Biochemist: Which surface does this minibinder cover on its target, a DUF721 domain-containing protein from a Candidatus Saccharibacteria bacterium?

The target is: MNELSDLLKQRTPQEPPQVAALKAYVKEKYNQAIQVQTNRTHYTIVVPGAALAGRLRTESAQITEHCSLDKKLVIRIGY

The starting binder is: SSLEEEFKALIKKYKDLGFDDDLFDKYGKRFFKYVSQKDLDAAADVIVDMINEGYYAEELINDLVEFAERANAQ

The predicted pose of the binder on its target:
């Protein structure tokens, strides 16, 4: 059986360490699970509300240093 | 055509969440082609290429896998 999920496991693509760090930062500090997305130019955090988005934007430099981000951080509100 | 429309809606979802237009042009079209040809090995390679070029989203990968499995279960 060659389901796509099994084929991907065989190729072992890895979550970028910066994505894992972003998820951990927000979970540890705010007890909130988030989506993290990357492209060639930035990381995007998708959060459920404006209050958390505002706090994360205020902390953007701290987050960049703590998570060793090598691209700019963008915060979006989504559900 | 219905399958194609479903895939375009999936890609639009992620464009609306902030992915750039290259996702569809570079990876989405290739992925859809290989899934349509039932070539899941090649489809997996497209996902790996996408990740290696810096496009990572766990939810996107899960949605692509679910799409491919639904498309090939019929």
């Amino acid at each position: 059986m060659n389901e796509l999920s099994d084929l991907l496991k065989q190729r072992t693509p890895q979550e970028p360490p910066q994505v894992a760090a972003l998820k951990a930062y927000v979970k540890e500090k705010y007890n909130q699970a988030i989506q993290v997305q990357t492209n060639r130019t930035h990381y995007t955090i998708v959060v459920p509300g404006a209050a958390l988005a505002g706090r994360l934007r205020t902390e953007s430099a701290q987050i960049t240093e703590h998570c060793s981000l090598d691209k700019k951080l963008v915060i979006r509100i989504g559900y | 055509s219905s399958l194609e429309e479903e895939f375009k809606a999936l890609i639009k979802k992620y464009k609306d969440l902030g992915f750039d237009d290259d996702l569809f042009d570079k990876y989405g079209k290739r992925f859809f082609k290989y899934v349509s040809q039932k070539d899941l090995d090649a489809a997996a390679d497209v996902i790996v290429d996408m990740i290696n070029e810096g496009y990572y989203a766990e939810e996107l990968i899960n949605d692509l896998v679910e799409f491919a499995e639904r498309a090939n279960a019929q």

Structural biologist: It covers the target's first helix around L4, L8 and R11, the stretch from E15 to K23, and a strand and loop from Q35 to R40. All structures and binding outcomes here are computed, not measured. Substitutions are always in the binder, each made on the best design so far, the working design.

Biochemist: Binder F31 rests on target L4, while E58 pairs with target K23 near the like-charged E15. Do F to M at position 31 and E to T at position 58 leave binding intact?

Structural biologist: No, they impair predicted binding, and no reliable placement emerges. Losing either the ring or the salt bridge could be responsible.

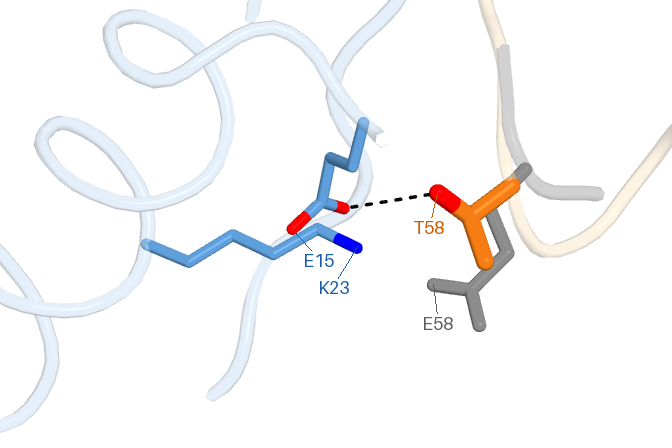
E to T at position 58 beside target E15 and K23, with the old side chain gray, the new orange and target residues blue. The close-ups each come from a single predicted structure, whose polar contacts are dashed; the text counts only contacts that most of the models share.

Biochemist: Binder L23 has no steady contact, and E69 lies near target E3. How do L to V at position 23 and E to D at position 69 affect the bound state?

Structural biologist: It is predicted to be stabilised, so both are kept. D69 hydrogen-bonds to target N2 and the backbone of E3 and L4. A short carboxylate probably suits the exposed amides at a helix start, though V23, still without steady contact, may contribute.

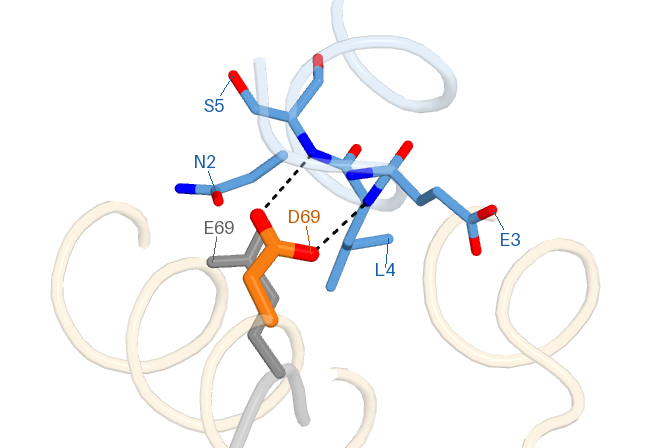
E to D at position 69, with target N2, E3, L4 and S5.

Biochemist: Gain, loss or no change from D to N at position 39 and A to N at position 57? Both are loop residues, and only A57 steadily touches the target, at Q37.

Structural biologist: A predicted gain, and both join the working design. N57 hydrogen-bonds to target Q35 and Q37, and binder G18 gains a backbone bond to target N39, although D69 loses target N2. Amide pairing plausibly helps, but neither substitution is isolated.

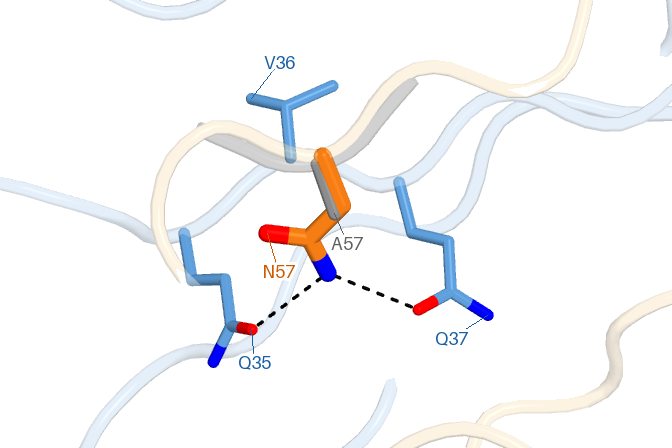
A to N at position 57, with target Q35, V36 and Q37.

Biochemist: Loop residue D20 only grazes target N39 and R40. Does D to G at position 20 preserve binding?

Structural biologist: No, predicted binding suffers badly. Glycine makes no steady contact, and binder G18 and Y55 lose hydrogen bonds to target N39 and R40. The loop may become too flexible.

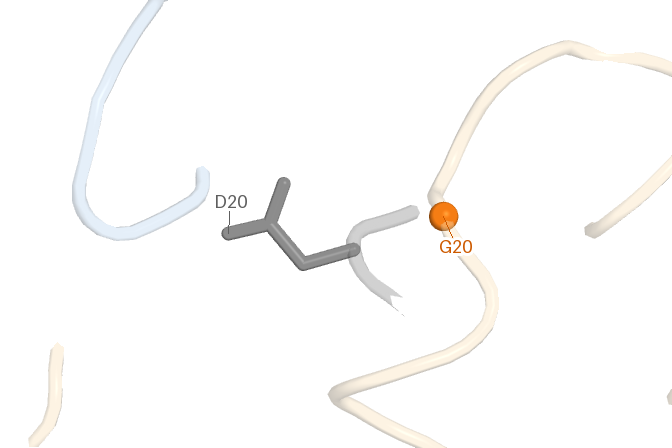
D to G at position 20, with the old binder overlaid on the new pose.

Biochemist: What does N to H at position 57, the partner of target Q35 and Q37, do to the bound state?

Structural biologist: The model has it strongly destabilised, with no dependable pose. The larger ring probably cannot reproduce the amide's hydrogen bonds.

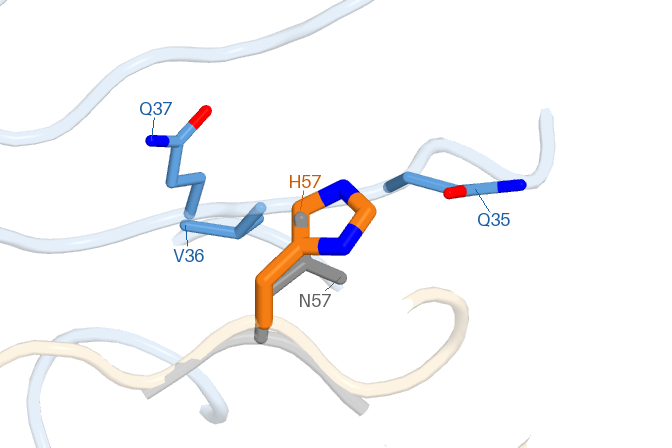
N to H at position 57, with target Q35, V36 and Q37.

Biochemist: In the binder's fourth helix, E59 leans on target Q35. Gain, loss or no change from E to Q at position 59?

Structural biologist: A predicted loss. Glutamine keeps that contact, while binder L17 and G18 lose theirs with target V46 and N39. The local contacts don't explain it.

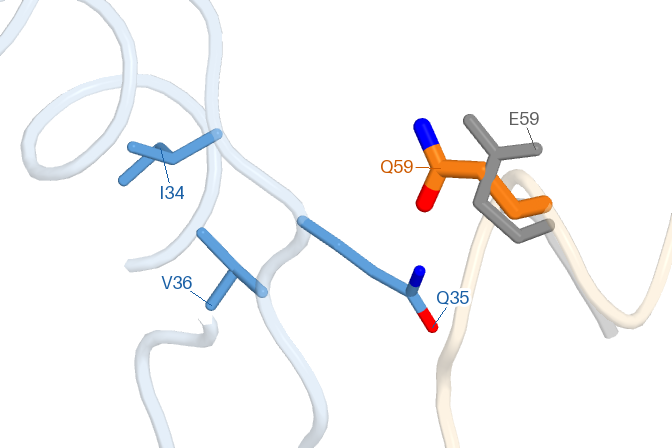
E to Q at position 59, with target I34, Q35 and V36.

Biochemist: Binder V65 touches target L4 and S5, and A68 also meets L4. Does binding survive V to F at position 65 with A to L at position 68?

Structural biologist: It is predicted to be severely impaired, and the binder's placement becomes uncertain. Together, the larger side chains probably crowd the target helix.

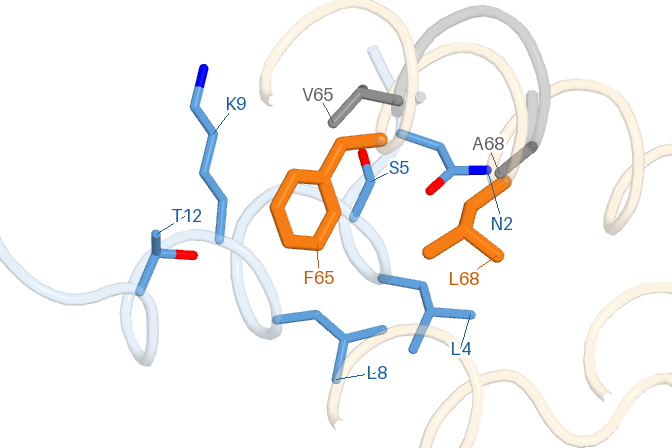
V to F at position 65 and A to L at position 68, with target residues including L4, S5 and L8.

Biochemist: Y27, in the binder's second helix, has no steady target contact. How would you characterise the bound state after Y to L at position 27?

Structural biologist: Stabilised, in the prediction, so it is carried forward. Leucine has no steady contact either. Binder F19 now reaches target T38, while G54 and Y55 each lose a hydrogen bond. The benefit looks indirect, perhaps through internal packing.

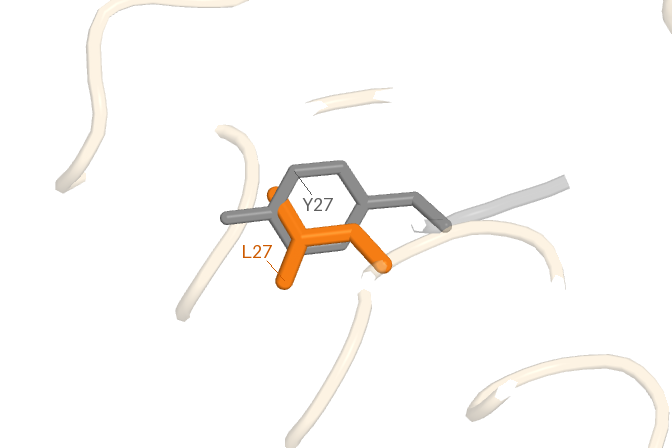
Y to L at position 27, with no target residue near enough to draw.

Biochemist: Loop residue F19 lies across target Q37, T38 and N39. Gain, loss or no change from F to T at position 19?

Structural biologist: A large predicted loss. Threonine holds none of those contacts, and nearby backbone hydrogen bonds rearrange. It seems too small to cover the strand.

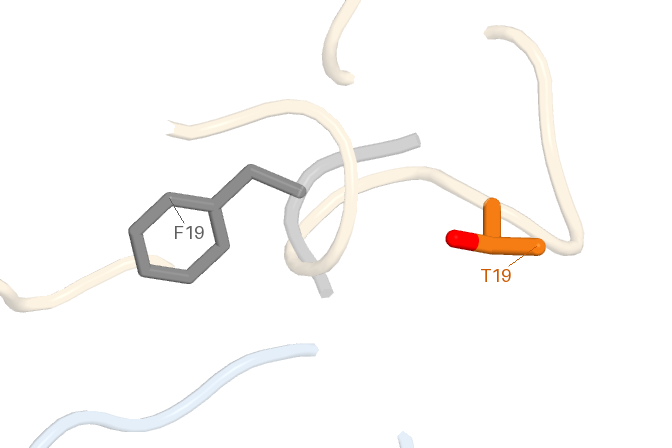
F to T at position 19, with the old binder overlaid on the new pose.

Biochemist: Binder G54 skims target T38, N39, R40 and K71, while N57 bonds to target Q37. Do G to Y at position 54 and N to H at position 57 leave binding intact?

Structural biologist: No, modelled binding is far worse, with no trustworthy arrangement. Tyrosine may not fit the loop, but histidine was already damaging alone and could account for this.

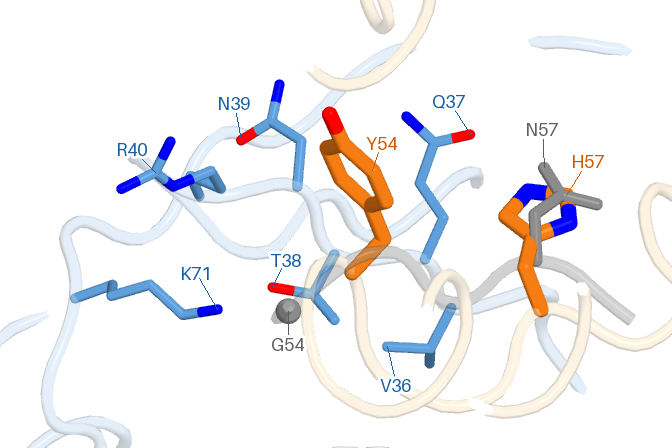
G to Y at position 54 and N to H at position 57, overlaid on the earlier pose beside target V36 to R40 and K71.

Biochemist: Binder E59 now only brushes target Q35, and V65 still sits on target L4 and S5. How does the complex respond to E to S at position 59 with V to S at position 65?

Structural biologist: It is predicted to be destabilised. S59 has no steady contact, and S65 scarcely reaches target L4 and L8. Lost hydrophobic packing is a plausible cause, though removing E59 also hurt earlier.

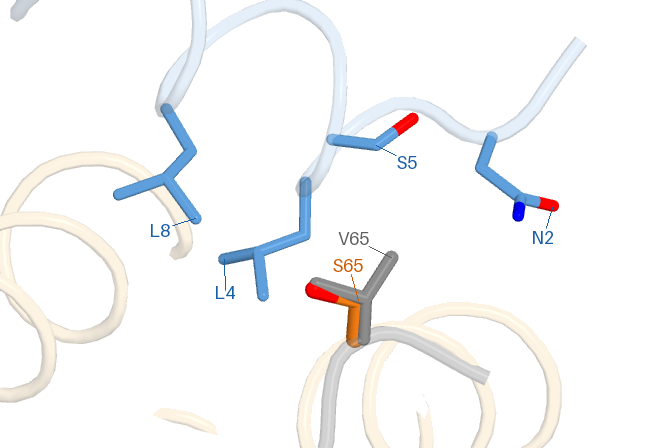
V to S at position 65, with target N2, L4, S5 and L8.

Biochemist: Gain, loss or no change from F to I at position 19 and I to M at position 47? The former covers target Q37 to N39, the latter target L8.

Structural biologist: A large computed loss. M47 reaches target L4 as well as L8, but I19 only grazes target T38 and N39, and N57 loses its bond to target Q37. Given the threonine variant, I suspect the missing aromatic ring.

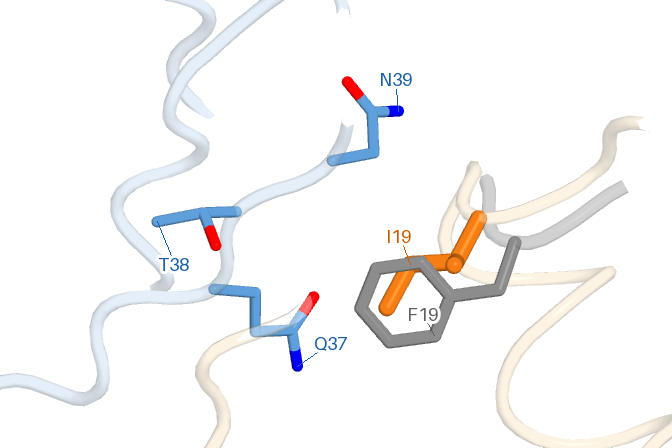
F to I at position 19, with target Q37, T38 and N39.

Biochemist: Loop residue Y56 nestles against target E15, P16 and V19, and pairs backbones with T38. Does Y to H at position 56 preserve binding?

Structural biologist: No, predicted binding falls sharply, and no convincing pose remains. Histidine is probably too small and polar for the proline and valine patch.

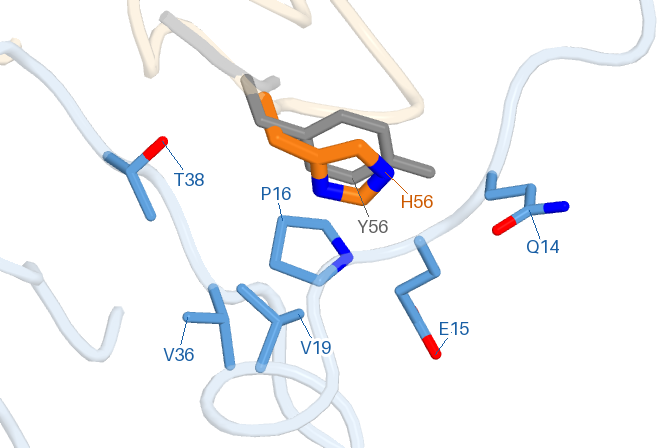
Y to H at position 56, with target residues including E15, P16, V19 and T38.

Biochemist: In the binder's third helix, L40 touches target E3 and D45 forms a salt bridge with target R11. How do L to I at position 40 and D to Y at position 45 affect the bound state?

Structural biologist: It is greatly destabilised in the model. I40 adds contacts with target L4 and L7, and Y45 lies against and hydrogen-bonds to target R11. But the salt bridge goes, as does binder D41's backbone bond to that arginine. Charge pairing may matter more than extra contact.

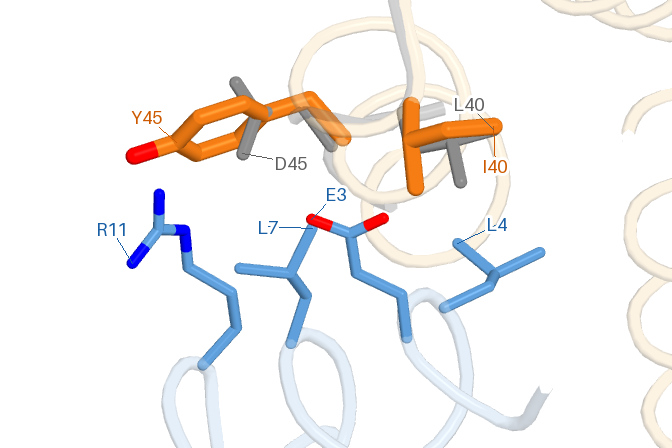
L to I at position 40 and D to Y at position 45, with target E3, L4, L7 and R11.

Biochemist: Binder D41 touches target L7 and also pairs with R11, while Y56 covers the target's P16 patch. Gain, loss or no change from D to V at position 41 with Y to F at position 56?

Structural biologist: A predicted loss. F56 keeps tyrosine's contacts and adds target Q14, whereas V41 retains only target L7. That points to the lost arginine pairing, without ruling out the missing hydroxyl.

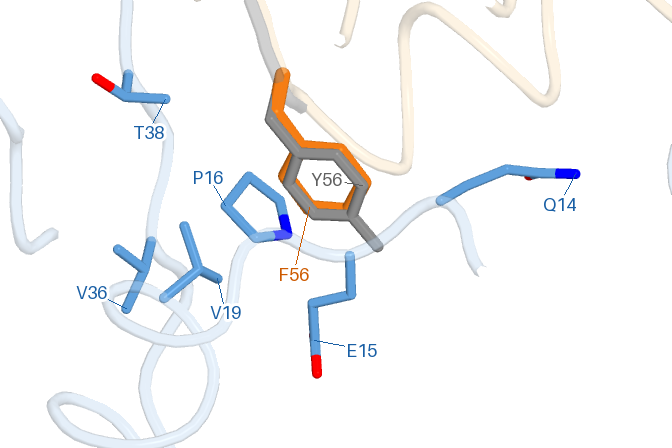
Y to F at position 56, with target residues including Q14, E15, P16 and V19.

Biochemist: Binder L40 and A68 meet target E3 and L4, respectively. Do L to K at position 40 and A to R at position 68 leave binding intact?

Structural biologist: No, they are expected to weaken it. Neither new residue makes steady contact, and binder F31 and D41 slip off target L4 and L7, despite new packing on target P13. Long, charged side chains probably suit this leucine-rich face poorly.

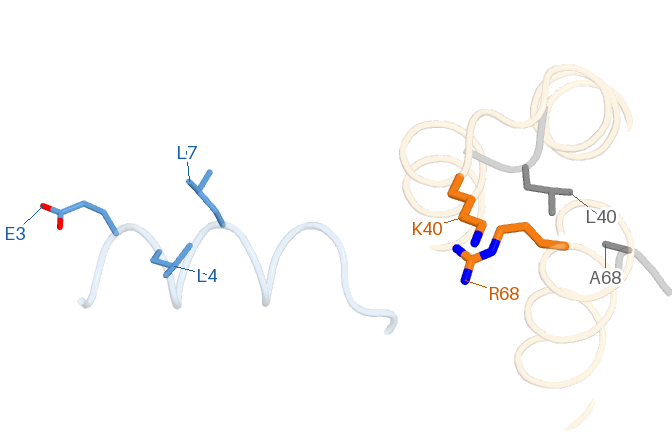
L to K at position 40 and A to R at position 68, with target E3, L4 and L7.

Biochemist: Which design comes out best overall?

Structural biologist: The working design carrying V23, L27, N39, N57 and D69. It is predicted to bind far better than the start, with a confidently modelled interface.

Its sequence is: SSLEEEFKALIKKYKDLGFDDDVFDKLGKRFFKYVSQKNLDAAADVIVDMINEGYYNEELINDLVEFADRANAQ

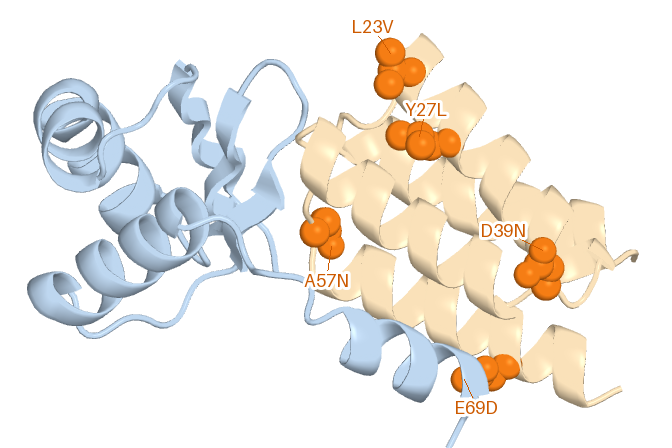
The final complex, with the target pale blue, the binder pale orange and side chains that differ from the start as orange spheres.

Biochemist: So what does this target want from a binder?

Structural biologist: Along the target's first helix, the predictions favor hydrophobic binder residues at 31, 40 and 47, compact ones at 65 and 68, aspartates at 41 and 45 for target R11, and aspartate at 69 for the helix start. Elsewhere they favor phenylalanine at 19 and asparagine at 57 against the strand, tyrosine at 56 over target P16 and V19, and glutamates at 58, facing target K23, and 59. Several of these preferences rest on paired substitutions and are tentative.

They disfavor smaller nonaromatic residues at 19, glycine at 20, histidine at 56 or 57, bulk or positive charge beside target L4, and removing the acids around target R11.